# Fitting a minibinder to the loops of a pentapeptide repeat protein

The site on this pentapeptide repeat-containing protein from Ktedonobacterales poses a mixed chemical problem. Its loops display tyrosine and phenylalanine rings among charges of both signs, so a binder must cover greasy surface while accommodating the polar groups around it. All structures and effects on binding here come from computation, not experiment.

Target sequence: MAKQELVDLLKQGVPVWNAWREQNPSILLDLQEVALPEADLPGADLTGADLNKAMLTGADLEGADLSHATLEGAKLFRANIEKADLRGEDLSHAKLYYATLEGANLREADLTGANLSFANLAGANLTGACFKGADLTGADMTGAKGL

Starting 64-residue minibinder: EDRKFYIKKIGDKEYHIVIDDDEDIEYWFIVSYKENGKTIQKSKKVSEKEAKELIKKYGKKFVR

Computed backbone of the complex, before any changes:
């Protein structure tokens, strides 16, 4: 499916997107470099999506399923990723400063070189996550697991 | 990716002025505080002129 068709479908709202995902589980989600600032995506099924270098500044991804997605170099400044499923996620070099990841599942996630300055990681599950080269200045890690 | 943070704590709140110049230069005023043990952050995009005024009012030395 063409990238613009995927973006248009996302903009119809999460219930429409998730119903389409259920019917099309094997379609590759190429969302590289898409511009989705302030997008309203709570609970979206983005499993396995390629969101590398996507512009998601201020997006609402609360409770989204991003397991095994790729977000390498994605811009997530101020994004709401609270309680999202990020298992096995490639977040290397992602720009997550001031993002909230409170209660997010980051098991086995790759955060190599990510900027997490002033991010809220309270209660997040970090078991097996890699933080090599990550910037955690001012991050809230209260109650995080797997440290 | 030059980001600049100006931070001032007043009472139970932290006031952050963020200059985000990753692609286009953007200025953000962010208020951070605890509510029932949870960190709450509220943000507002501001003009360059407003950011300079806020830095005079709230800012401190860069933390980075």
């Amino acid at each position: 499916m063409a990238k613009q068709e995927l973006v248009d479908l996302l903009k119809q709202g999460v219930p429409v997107w998730n119903a389409w995902r259920e019917q099309n589980p094997s379609i590759l989600l190429d969302l590289q470099e898409v511009a989705l600032p302030e997008a309203d995506l709570p609970g979206a099924d983005l499993t396995g999506a390629d969101l590398n270098k996507a512009m998601l500044t201020g997006a609402d991804l609360e409770g989204a399923d991003l397991s095994h997605a790729t977000l390498e170099g994605a811009k997530l400044f101020r994004a709401n990723i609270e309680k999202a499923d990020l298992r096995g996620e490639d977040l290397s070099h992602a720009k997550l400063y001031y993002a909230t990841l409170e209660g997010a599942n980051l098991r086995e996630a790759d955060l190599t070189g990510a900027n997490l300055s002033f991010a809220n990681l309270a209660g997040a599950n970090l078991t097996g996550a890699c933080f090599k080269g990550a910037d955690l200045t001012g991050a809230d890690m209260t109650g995080a697991k797997g440290l | 990716e030059d980001r600049k943070f100006y931070i001032k704590k007043i009472g139970d709140k932290e006031y952050h002025i963020v200059i985000d110049d990753d692609e286009d230069i953007e200025y953000w005023f962010i208020v951070s505080y605890k509510e029932n043990g949870k960190t709450i952050q509220k943000s507002k995009k501001v003009s360059e002129k407003e950011a300079k005024e806020l830095i005079k009012k709230y800012g401190k030395k860069f933390v980075r």

The binder lays its strands across target F77, Y97, Y98 and F118. Every change is to the binder, and each mutant is built on and compared with the incumbent, the best design so far.

## Strand 2 and the chain ends

With H16I and R64K, predicted affinity falls sharply. Binder H16, on strand 2, hydrogen-bonds to target Y98 and rests against Y98 and F118, while the C-terminal R64 forms a salt bridge with target D135. Isoleucine cannot make that hydrogen bond, and lysine keeps the charge but loses arginine's broad guanidinium group. The mutant has no reliable modelled placement, and either change could be responsible.

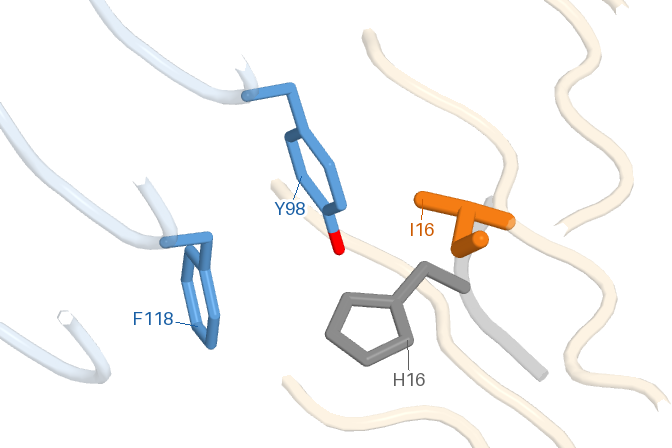
H16I beside target Y98 and F118, with the old side chain gray, the new one orange and target residues blue. Throughout, dashed lines are the polar contacts of just the one model drawn; the text follows the consensus of the predictions, so the two can differ.

R3K with E23D scores about level with the incumbent. Lysine on strand 1 lies against target Y97 as arginine did, and the shorter aspartate in the loop only grazes target M55. Neither conservative change is kept.

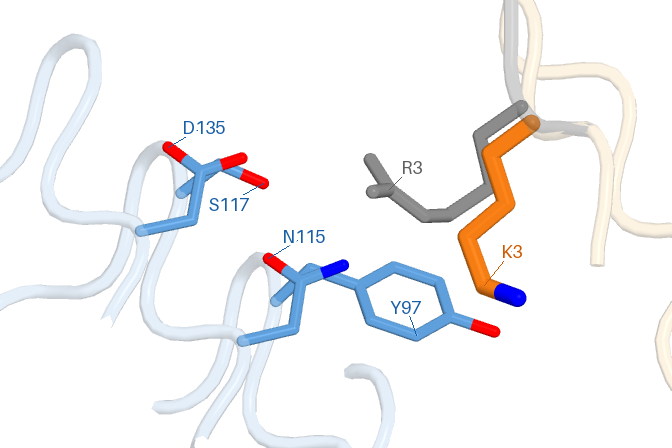
R3K with target Y97, N115, S117 and D135.

H16I paired with R64H underperforms badly in silico. Again no dependable complex emerges. The hydrogen bond to target Y98 is impossible, and a short, mostly neutral histidine is a poor substitute for arginine opposite target D135. H16I is common to both such mutants, but R64 also changes each time.

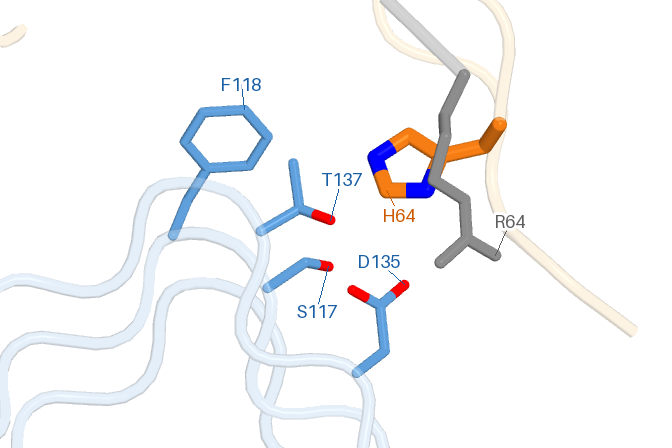
R64H with target S117, F118, D135 and T137.

E1K and E23A leave predicted affinity essentially unchanged. Charge reversal at the N-terminus removes a salt bridge with target K95, alanine loses touch with target M55, and binder T39 gives up its backbone hydrogen bond to target N120. These peripheral contacts appear dispensable. The starting design remains the incumbent.

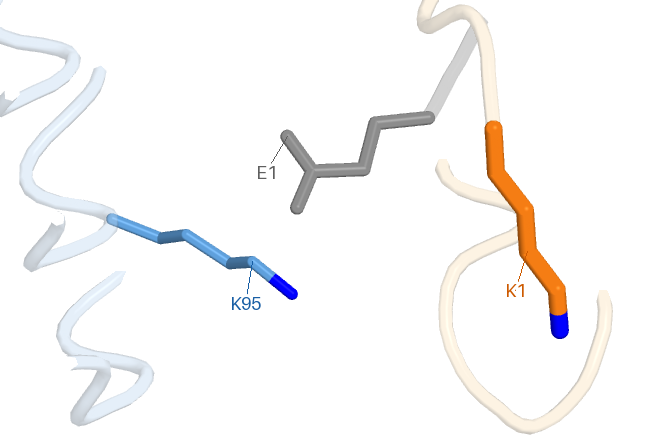
E1K near target K95.

## Strands 1, 3 and 4 around the aromatic patch

R3F with Q41R outperforms the starting design in silico and becomes the incumbent. Phenylalanine keeps the contact with target Y97 and extends it to S117. On strand 4, arginine preserves glutamine's hydrogen bond to the target F118 backbone and also lies against the Y98 and F118 rings. Better coverage of the patch plausibly outweighs losses elsewhere, including the salt bridge from binder K38 to target E102, though neither change is tested alone.

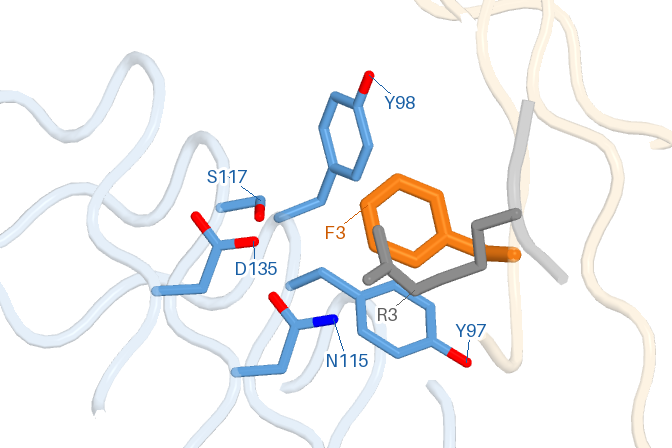
R3F among target Y97, Y98, N115, S117 and D135.

The mutant carrying W28E and R41D scores far below the new incumbent. Binder W28, on strand 3, covers target F77 and R78. Glutamate still reaches both and even gains a salt bridge with R78, but offers much less nonpolar surface. Aspartate at 41 loses the hold on target F118 and only brushes Y98.

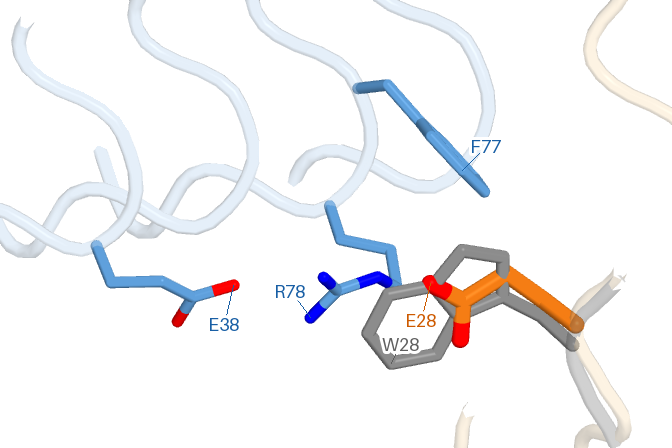
W28E with target E38, F77 and R78.

F3L with R41D makes no appreciable difference to predicted affinity and is not retained. Leucine touches target Y97 but not S117, and aspartate again barely reaches Y98. Binder V18 and D20 slip off target F77, while K38 regains target E102. Since R41D is tolerated here, W28E is the likelier cause of the preceding drop.

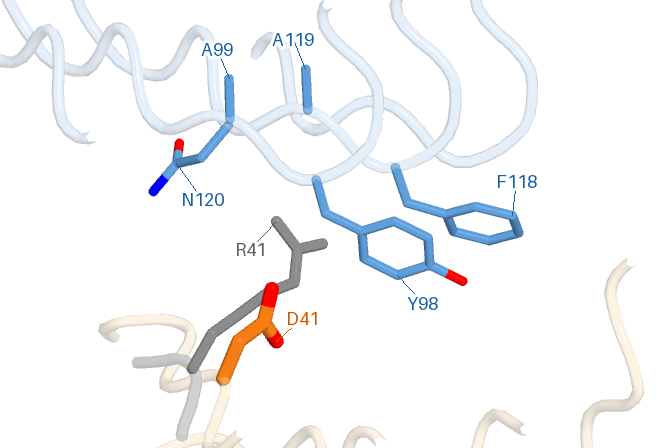
R41D near target Y98, A99, F118, A119 and N120.

With F5Y and K60M, predicted affinity rises steeply, and this mutant takes over as incumbent. Tyrosine on strand 1 sits against target F118 just as phenylalanine did, and loop position 60 makes no lasting target contact either way, so local contacts do not explain the gain.

The differences lie elsewhere. Binder D2 now hydrogen-bonds to target N115 and makes a backbone hydrogen bond with Y97, and binder K38 pairs with target E102. Meanwhile binder I7 leaves target F118 and R41 leaves Y98. The binder may be seated slightly differently, but the credit cannot be divided between the changes.

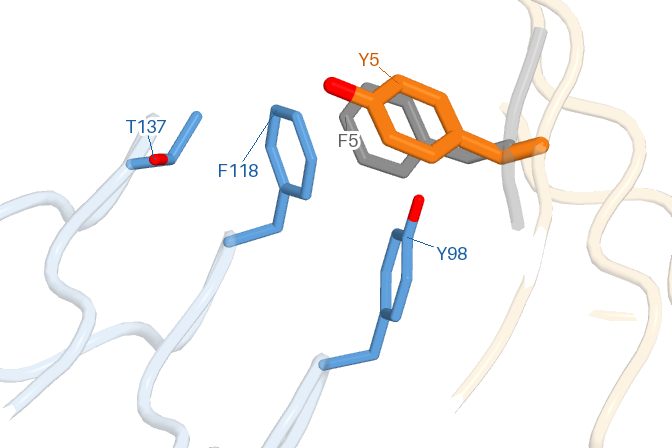
F5Y with target Y98, F118 and T137.

Reverting with F3R and R41Q gives a mutant that scores below the incumbent. Binder F3 now spans target Y97, Y98 and S117. Arginine keeps only Y97, adding a hydrogen bond but bringing positive charge close to target K95. Glutamine shifts from target F118 to Y98. Binder D2 also lets go of target K95 and Y97, and new contacts from binder Y5 and I7 apparently do not compensate.

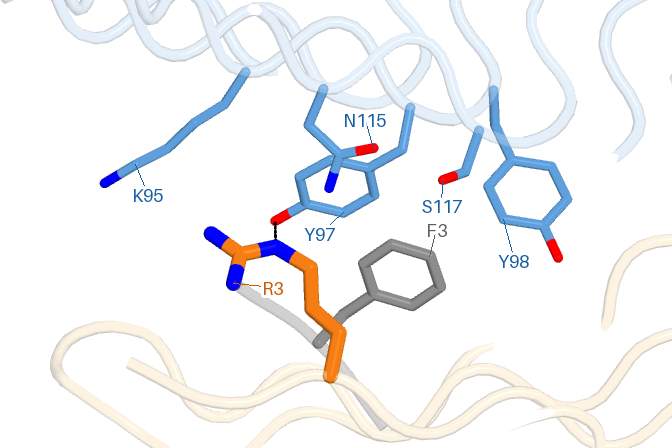
F3R among target K95, Y97, Y98, N115 and S117.

T39N and R41S together perform on a par with the incumbent in silico and are not adopted. Asparagine keeps the hydrogen bond to target D140, but the backbone bond to N120 goes, and serine makes no persistent contact. The salt bridges from binder K34 to target D140 and binder K38 to target E102 also disappear. This polar edge seems forgiving, which suggests that position 3 mattered more in the reversion.

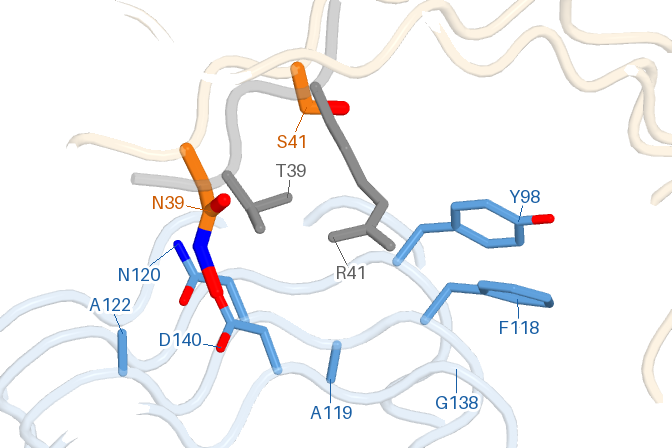
T39N and R41S near target Y98, F118, A119, N120, G138 and D140.

Predicted affinity falls with F3V and V18A. Valine at 3 reaches only target Y97, and alanine on strand 2 keeps target Y98 but loses F77. Binder Y5 picks up target Y98 and S117, yet D2 comes away from target K95 and Y97. Both side chains are smaller, so thinner coverage of the rings is a reasonable explanation.

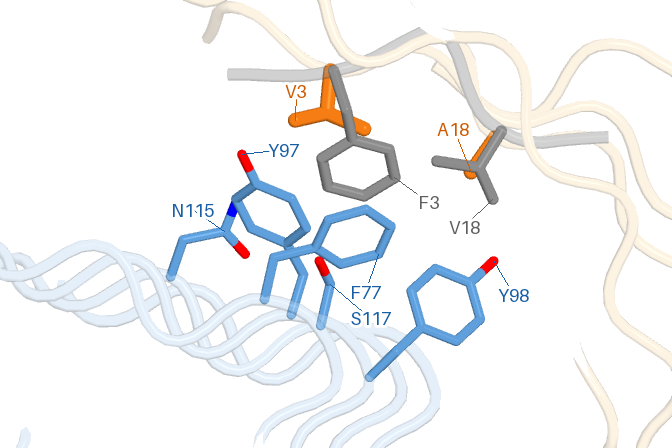
F3V and V18A with target F77, Y97, Y98, N115 and S117.

## The central strands and the N-terminal segment

H16L combined with R64P scores far below the incumbent. Leucine cannot hydrogen-bond to target Y98, and proline can supply neither R64's salt bridge with target D135 nor its hydrogen bond to S117. The complex is too uncertain to read contacts from. At least one of these polar residues seems to help position the binder.

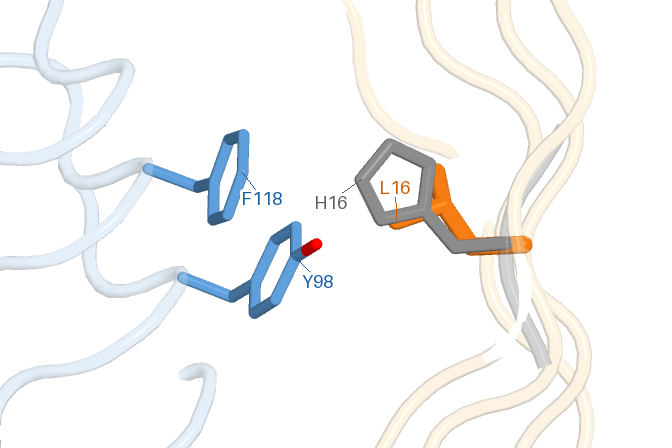
H16L beside target Y98 and F118.

F3L with E14D underperforms by a wide margin in silico. Leucine retains only target Y97, and binder D2 loses target K95 and Y97, although binder E1, Y5 and I7 gain contacts. E14, on strand 2, only skims target F118, and aspartate makes no stable contact. F3L was tolerated earlier alongside R41D, so either E14D is costly or the ring matters more now that D2 is engaged.

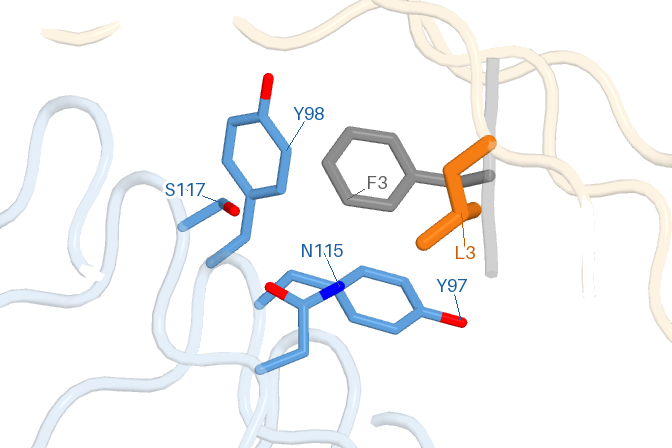
F3L among target Y97, Y98, N115 and S117.

Under D2N and F3I, predicted affinity drops. Asparagine keeps none of aspartate's contacts with target K95, Y97 and N115, and isoleucine touches only Y97. Binder Y5 gains target Y98, N115 and S117, apparently without making up the loss. Every replacement of F3 on this incumbent coincides with D2 losing contacts, so the ring may help seat its neighbour.

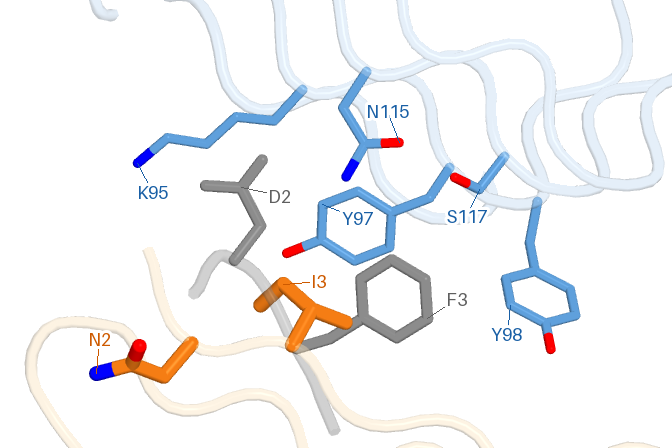
F3I and D2N with target K95, Y97, Y98, N115 and S117.

The Y5F and E14K mutant scores well below the incumbent, a large loss. Phenylalanine still meets target F118, while lysine does not engage the target. Binder K38 loses target E102, and R41 gains a hydrogen bond to the target Y98 backbone. These modest shifts do not explain so large an effect, which could stem from the missing hydroxyl, the reversed charge or both.

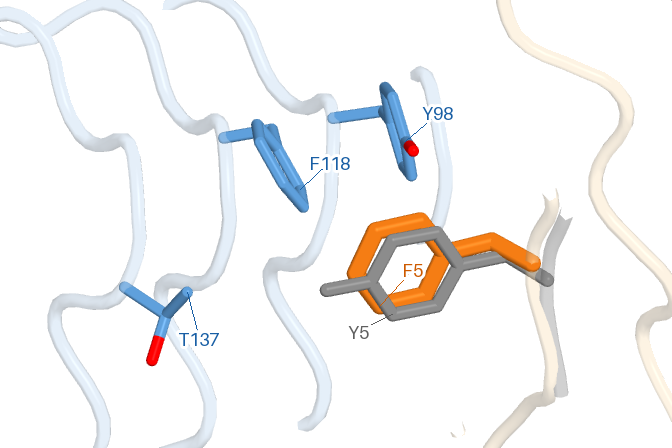
Y5F with target Y98, F118 and T137.

W28K with K34D lowers predicted affinity severely. Lysine still lies on target F77 and R78 but sets a positive charge beside that arginine. Aspartate at 34 cannot pair with target D140, and binder D2 again releases target K95 and Y97. The D140 salt bridge was lost earlier without penalty, so losing the tryptophan is the stronger suspect, although a new acid near D140 may also hurt.

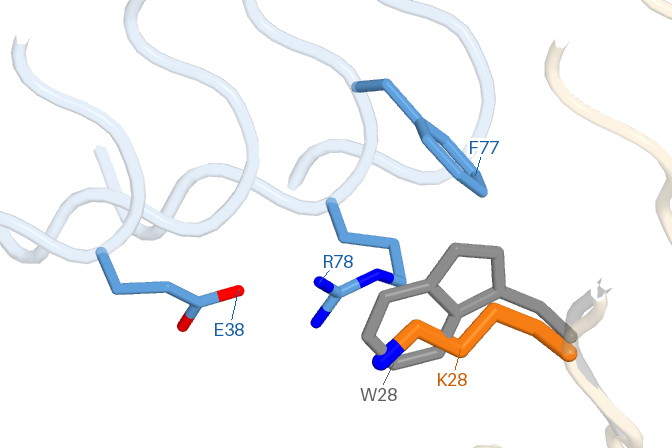
W28K with target E38, F77 and R78.

## What the target asks of a binder

The best design overall carries R3F, F5Y, Q41R and K60M. It scores far above the starting design, and its interface is modelled with confidence.

Final sequence: EDFKYYIKKIGDKEYHIVIDDDEDIEYWFIVSYKENGKTIRKSKKVSEKEAKELIKKYGMKFVR

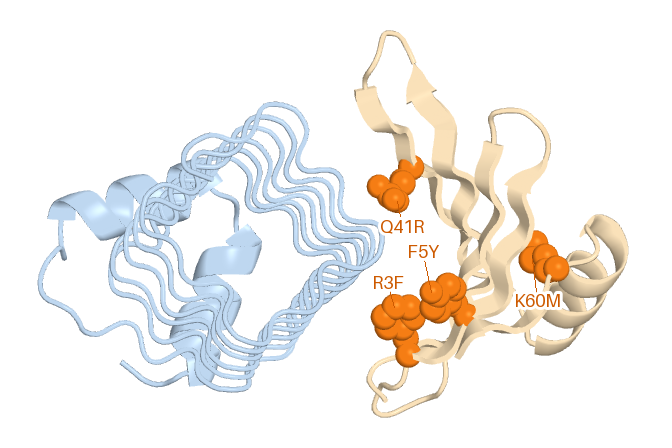
The whole final complex, with the target pale blue, the binder pale orange and the side chains that differ from the start as orange spheres.

The predictions favor broad coverage of the target's rings: aromatic F3 on Y97 and Y98, Y5 on F118, and W28 on F77 and R78, with binder V18 and I30 adding nonpolar contact at Y98. They also favor retaining the polar partners around that patch: binder H16 for target Y98, R64 for D135 and S117, and D2 for K95, Y97 and N115. Binder D20, never varied, links target K75 and Y97. Because changes always come in pairs, these individual roles remain inferences.

Binder positions 39 and 41 appear tolerant, as do 1 and 23 in the starting design. The predictions argue against either charge in place of W28, against smaller or charged side chains at position 3 once D2 is engaged, and against replacing H16 and R64 together. E14 is best left alone, since both mutants that alter it score far lower despite its slight contact.